# Substitutions in a nanobody against a PTS sugar transporter subunit

The starting design was a 119-residue nanobody modelled against PTS sugar transporter subunit IIA from Enterococcaceae.

Target: MRYILIATHSTFASGINESLKLLIGERPEISVIDAYVDESDFTLKMDEFFSEFNSDDEYVVFTDLFGGSVNQKIFSYKNRYEFHLITGFNLPVILEIILYGNQLSISVVEDIIEKCRKELSLVNIESDDTDEENFI

Starting nanobody: EVQLVESGGGLVKPGGSLRLSCAASGFTFSDYHMFWFRQAPGKEREFVSAISKGGIIGYADSVKGRFTISRDNAKNSLYLQMNSLRAEDTAVYYCVTDVYSGDSRNVYWGQGTLVTVSS

The two are predicted to dock like this:
């Protein structure tokens, strides 16, 4: 099984999960943490995500901002649990990780990230260009 | 082999300053995020600061405004400038990174450098 945690400042994680439900249906393996929406300690939800950790399963955690408080807290879990930690995500990388049909090796995760990084782009609407040839 | 060697710890009075260094070897330093963690006696290891390979920086709330992380990729070195030190900053400070080769990934910790803040 592959278990996914999306953890963000405020309701971004929940908003992403609502978009995922629309695009690919409800997925019980996806957990969300909306940090700082109330007084609760969001690390309790991180503990819950790993509470039945099994080394035969795959775990992937997405955080919004490198070095932000959510990212800081989840990084400390790498001492206890094996998981992929991806920060600064976009929707394509989350979709690709959820839908990938084989095991997530480190090299596969790197390839997915590199592919999906290209999806963050300035969209161009250009017809077929004719290169101007230099004339001497 | 990946090695992380911290230095610069010592005994300092409250309000004083120290600069920690971490010498890194055995990997392409510039390709990896770097972290400082600390462990006070009887407590779990806690995050202090991080600097991404792209230069984005994060701090724990308890050290923000007092500590400054930096890196020198030419010297394969990570630094932590610690100012306005308090008794609660007393801990062993660790340089940390998450390095992979092929399909293997390991978290590497240095041996640590002791910082003691005491009157």
């Amino acid at each position: 099984m592959r278990y996914i945690l999306i953890a963000t400042h405020s309701t971004f994680a929940s908003g992403i999960n609502e978009s995922l439900k629309l695009l690919i249906g409800e997925r019980p393996e996806i957990s969300v943490i909306d940090a700082y929406v109330d007084e609760s300690d969001f690390t309790l939800k991180m503990d819950e995500f790993f509470s039945e950790f099994n080394s035969d399963d795959e775990y992937v955690v997405f955080t919004d901002l490198f070095g932000g408080s959510v990212n800081q807290k989840i990084f400390s879990y790498k001492n206890r649990y094996e998981f992929h930690l991806i920060t600064g995500f976009n929707l394509p990388v989350i979709l690709e990780i959820i839908l990938y049909g084989n095991q997530l090796s480190i090299s596969v995760v790197e390839d997915i990230i590199e592919k999906c990084r290209k999806e963050l782009s300035l969209v161009n609407i250009e017809s077929d260009d004719t290169d101007e040839e230099n004339f001497i | 082999e990946v090695q992380l060697v911290e230095s610069g710890g010592g005994l300092v009075k409250p309000g004083g300053s120290l600069r920690l260094s971490c010498a890194a070897s055995g990997f392409t330093f510039s390709d990896y995020h770097m972290f400082w963690f600390r462990q006070a006696p009887g407590k779990e290891r806690e995050f202090v600061s991080a600097i991404s390979k792209g230069g984005i920086i994060g701090y724990a709330d308890s050290v923000k405004g007092r500590f400054t992380i930096s890196r020198d990729n030419a010297k394969n070195s990570l630094y932590l400038q610690m100012n306005s030190l308090r008794a609660e900053d007393t801990a062993v400070y660790y340089c940390v990174t998450d390095v992979y080769s092929g399909d293997s990934r390991n978290v590497y910790w240095g041996q640590g450098t002791l910082v003691t803040v005491s009157s």

All structures and effects described here were computed, and none was confirmed by experiment. Residues are numbered sequentially along each chain, without an antibody numbering scheme.

The nanobody gathered H33 and F35 from CDR1 and A50, S52 and I56 from CDR2 around the target's F66. Its F35, F37 and V96 lay against target F75, its F47 and Y59 met target Q72, and its W109 hydrogen-bonded to target N79. In CDR3, D98 formed a salt bridge with target K78, while Y100, D103 and R105 covered the target's I106, S107 and E110.

Each step altered the working design, meaning the best one found up to that point. All substitutions were in the nanobody.

## Step 1: S104N+R105E

In CDR3, S104 grazed target I106, while R105 rested on it and held a positive charge near target K78. With both replaced, the modelled interaction got weaker.

N104 remained peripheral, and E105 kept the I106 contact while gaining a salt bridge with K78. These apparently favorable contacts did not explain the loss, and neither substitution was tested alone.

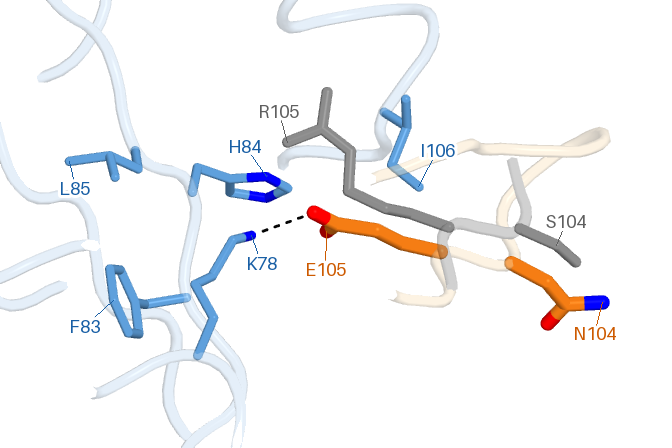
S104N+R105E near target K78, H84 and I106, with old side chains gray, new ones orange and target residues blue. Each close-up shows one of several predicted models, with close polar atoms joined by dashes; only those that persist from model to model count as bonds in the text.

## Step 2: S52F

The small CDR2 serine lying against target F66 became phenylalanine. The modelled interaction was far weaker.

The nanobody could no longer be placed reliably. Aromatic rings often pack well together, but this spot probably lacked room for another.

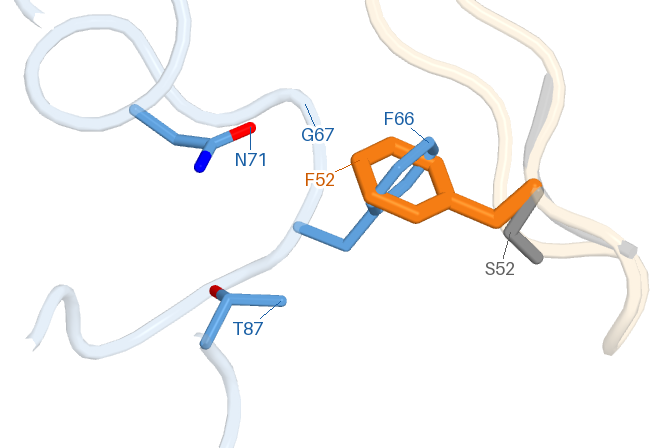
S52F overlaid on the working design's pose, with target F66, G67, N71 and T87.

## Step 3: I51R+R105N

I51 in CDR2 made only glancing contact with target F66, and R105 lay on target I106 near K78. Changing them together weakened the modelled interaction greatly.

No dependable pose emerged. Arginine may have disturbed the packing beneath CDR2, or asparagine may have covered I106 poorly, but the effects could not be separated.

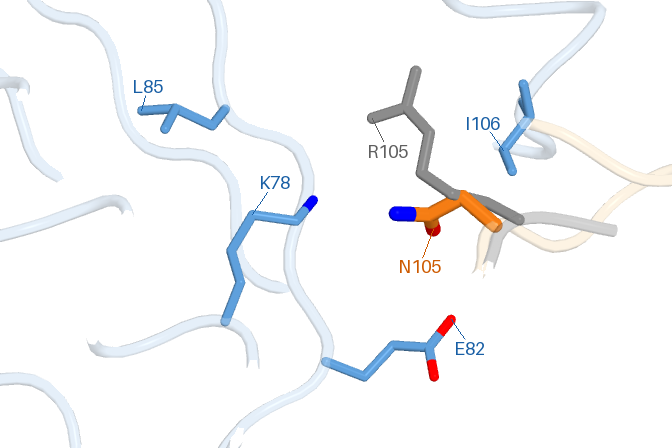
R105N with target K78, E82, L85 and I106.

## Step 4: D98I

Isoleucine replaced the CDR3 aspartate that paired with target K78. A much weaker modelled interaction followed.

The arrangement of the complex became uncertain. Isoleucine cannot form a salt bridge, and its branched hydrocarbon probably made a poor neighbor for the lysine's charge.

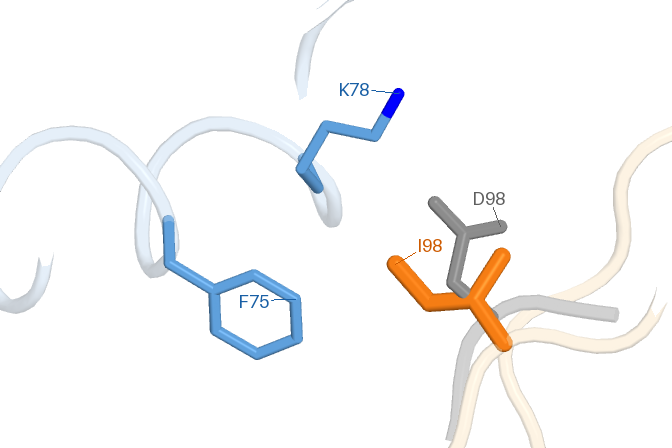
D98I beside target F75 and K78.

## Step 5: G58L

G58 in CDR2, which brushed target G67 and Q72, became leucine. This left the modelled interaction far weaker.

There was no trustworthy pose to inspect. Glycine lets two backbones approach closely, so an added side chain may have held the proteins apart.

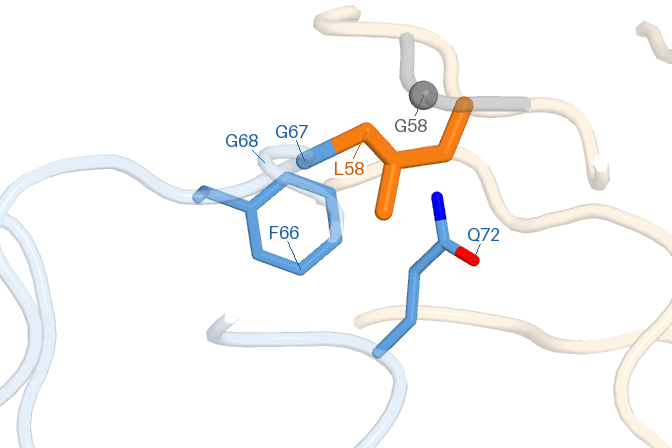
G58L with target F66, G67, G68 and Q72.

## Step 6: S52V

Valine took the place of the serine next to target F66. The modelled interaction weakened sharply.

The nanobody had no well-defined placement. Valine is much smaller than phenylalanine, which suggested that even modest bulk, or loss of the hydroxyl, was costly here.

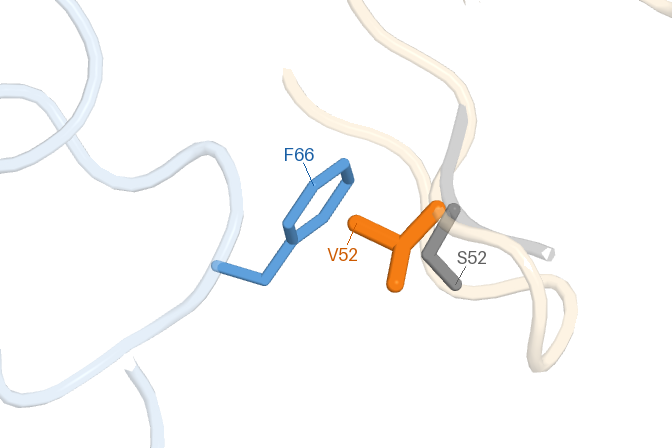
S52V superimposed on the working design's pose beside target F66.

## Step 7: G58I

The glycine skimming target G67 and Q72 was changed to isoleucine. The modelled interaction came out much weaker.

As with leucine, the pose was unresolved. Both results were consistent with a tight space, or with a backbone shape that needed glycine.

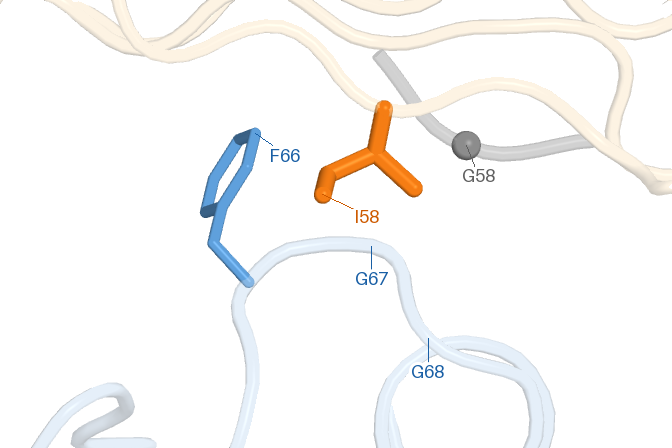
G58I with target F66, G67 and G68.

## Step 8: F35Y+I56V

F35 in CDR1 touched target F66 and F75, and I56 in CDR2 touched F66. With the pair substituted, the modelled interaction got stronger, and both changes entered the working design.

Y35 packed against F75, and V56 still reached F66. Adding a hydroxyl to one residue and trimming a carbon from the other may have eased the fit around these rings. The contacts offered no clear explanation, and neither substitution could be credited alone.

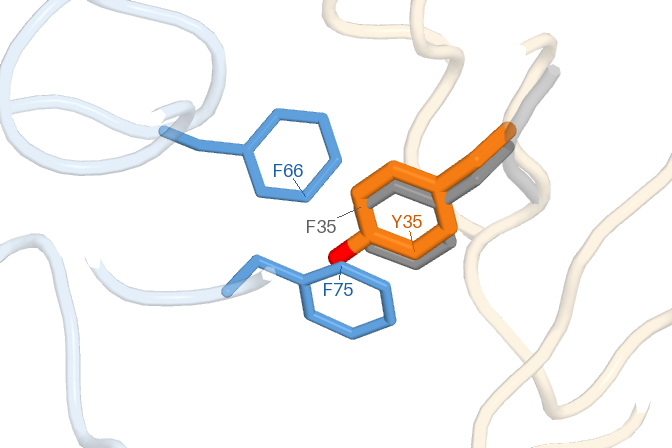
F35Y with target F66 and F75.

## Step 9: S52T

S52, still against target F66, became threonine. The result was a far weaker modelled interaction.

No reliable complex was predicted. Threonine keeps the hydroxyl and adds only a methyl group, so crowding was the simplest explanation covering phenylalanine, valine and threonine alike.

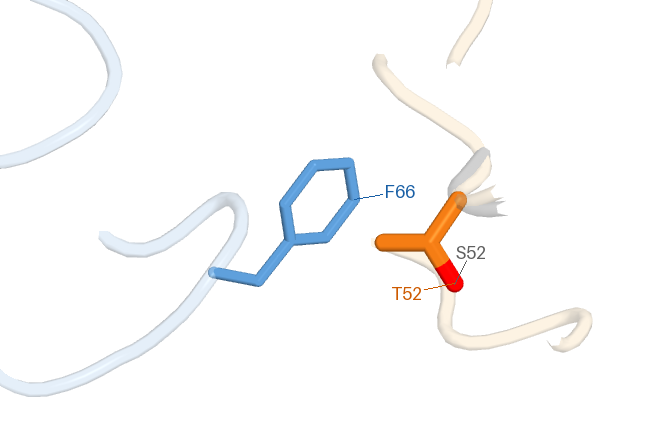
S52T laid over the working design's pose, next to target F66.

## Step 10: D98G

D98 now packed against target F75 and K78 as well as forming its salt bridge. Replacing it with glycine made the modelled interaction weaker.

G98 had no persistent contact with the target. The loss was milder than with isoleucine, perhaps because a gap was easier to tolerate than nonpolar bulk, although the two were tried in different working designs.

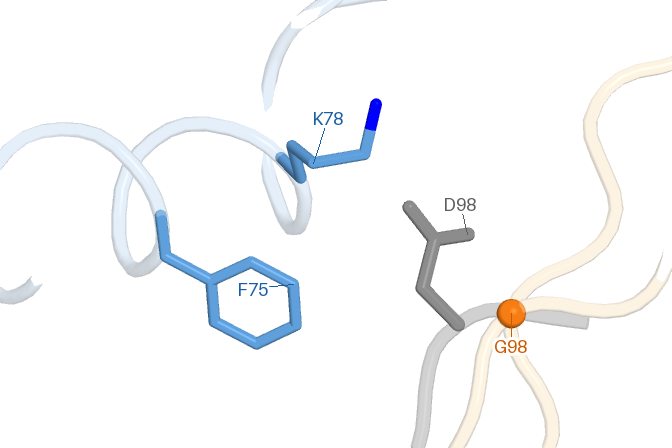
D98G near target F75 and K78.

## Step 11: D98E

The same aspartate, on target F75 and paired with K78, was lengthened to glutamate. The modelled interaction grew stronger, and E98 was carried forward.

E98 kept both the salt bridge and the packing with K78. Its extra methylene may have let the carboxylate meet the lysine at a better distance or angle.

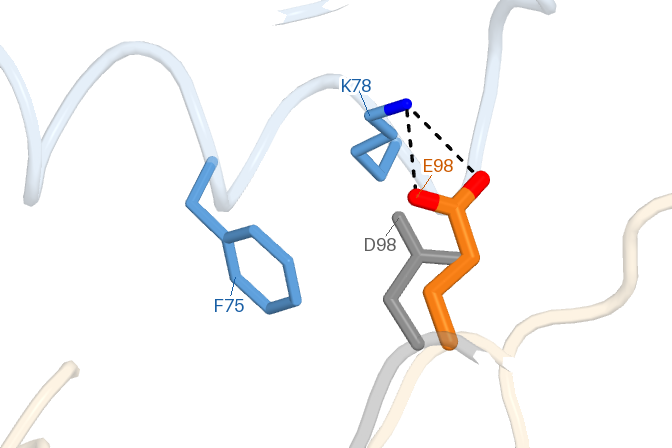
D98E with target F75 and K78.

## Step 12: S104T

Threonine replaced the CDR3 serine at the edge of target I106. The modelled interaction was essentially unchanged, and the working design kept serine.

T104 also made only marginal contact with I106, so its extra methyl group probably had little to gain or disturb.

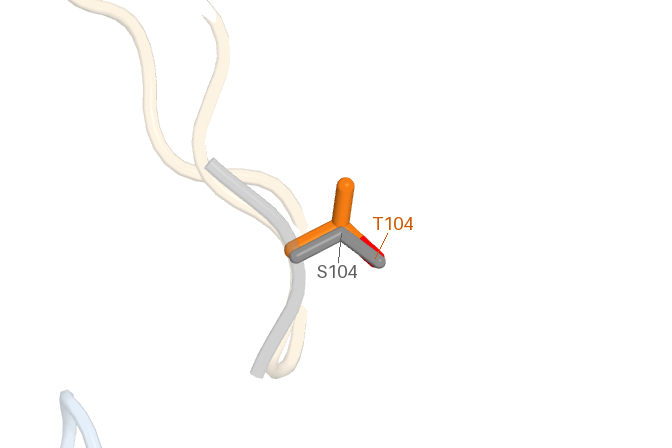
S104T, with no target residue close enough to be drawn.

## Step 13: H33V+G102M

H33 in CDR1 lay against target F66, while G102 in CDR3 scarcely reached target I106. Substituting both made the modelled interaction much weaker.

V33 still touched F66, M102 found no lasting partner, and nanobody R105 gained a salt bridge with target E82. Valine may have matched F66 less well than a flat ring did, or methionine may have reshaped CDR3. Either could have accounted for the loss.

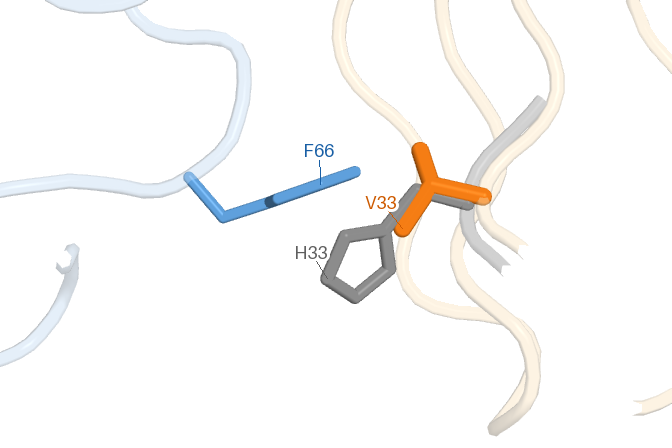
H33V beside target F66.

## Step 14: E98Q

The glutamate paired with target K78 became glutamine, similar in shape but neutral. The modelled interaction became far weaker.

Q98 still packed against K78 and hydrogen-bonded to it, while nanobody R105 gained packing and a salt bridge with target E82. Because the side chain's length was preserved, this was the clearest sign that negative charge mattered at position 98.

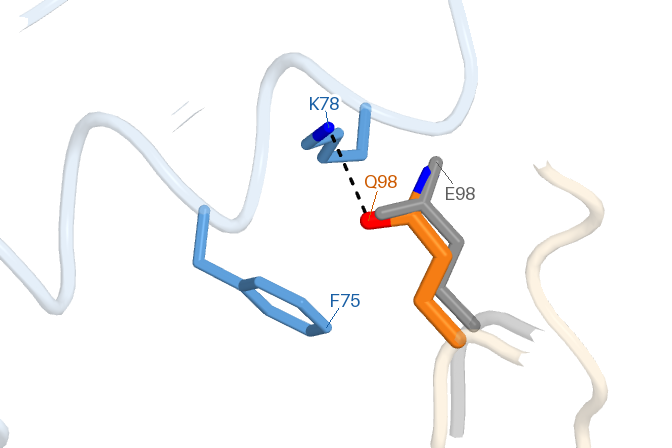
E98Q with target F75 and K78.

## Step 15: R105Y

In the working design, R105 lay on target H84 and I106 and hydrogen-bonded to H84 and the F83 backbone, with its charge still near K78. Tyrosine in its place strengthened the modelled interaction and was kept.

Y105 lost the backbone bond but retained the H84 hydrogen bond and the packing on H84 and I106. It probably relieved repulsion from K78 while still covering that surface. The smaller glutamate and asparagine had also removed the positive charge, but they lacked a broad ring and each came with a second substitution.

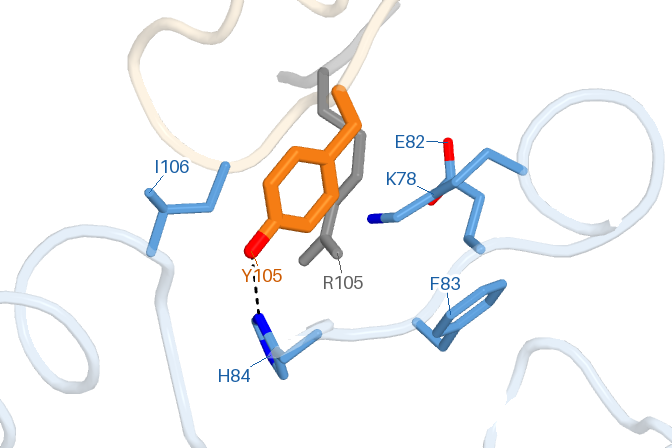
R105Y among target K78, E82, F83, H84 and I106.

## Step 16: D103R

D103 in CDR3, by now only in light contact with target S105 and I106, became arginine. The modelled interaction got weaker, so aspartate stayed.

R103 brushed target E82 and I106 without forming a salt bridge. These sparse contacts did not account for the decline.

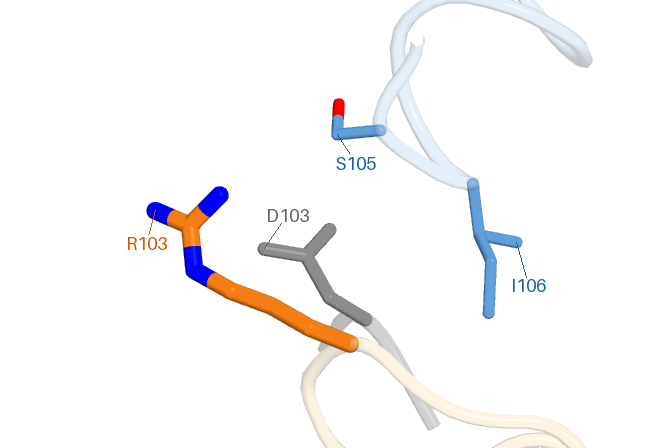
D103R near target S105 and I106.

## The final design and what the target favors

The best design carried F35Y+I56V+D98E+R105Y. Its modelled interaction was far stronger than the starting design's, and its interface was predicted with confidence.

Final nanobody: EVQLVESGGGLVKPGGSLRLSCAASGFTFSDYHMYWFRQAPGKEREFVSAISKGGVIGYADSVKGRFTISRDNAKNSLYLQMNSLRAEDTAVYYCVTEVYSGDSYNVYWGQGTLVTVSS

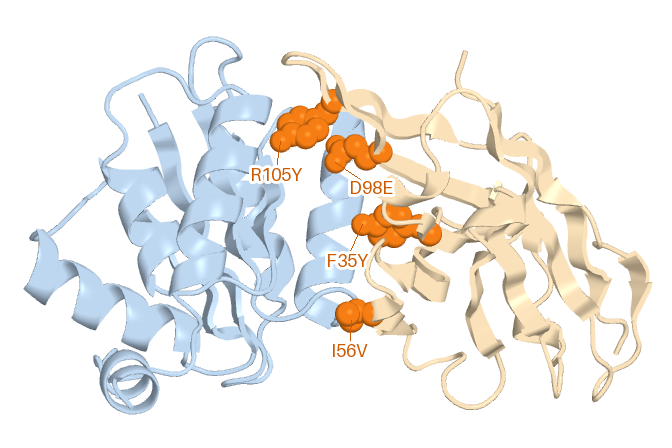
The final complex, with the target pale blue, the nanobody pale orange and the substituted side chains as orange spheres.

The predictions favored a close, largely aromatic fit around target F66 and F75. Nanobody H33, Y35, A50, S52 and V56 surrounded F66, while Y35, F37 and E98 met F75. Nanobody F47 and Y59 held target Q72, W109 bonded to target N79, and Y100 reached target I106 and E110, though these positions were never varied.

At target K78, the predictions favored an acidic partner at nanobody position 98, with glutamate ahead of aspartate and V107 packing alongside. At position 105 they favored tyrosine, a neutral ring able to cover target H84 and I106 and offer a hydrogen bond.

They disfavored side chains larger than serine at nanobody position 52, bulky replacements for G58, arginine at 103, and every tested way of removing the negative charge at 98.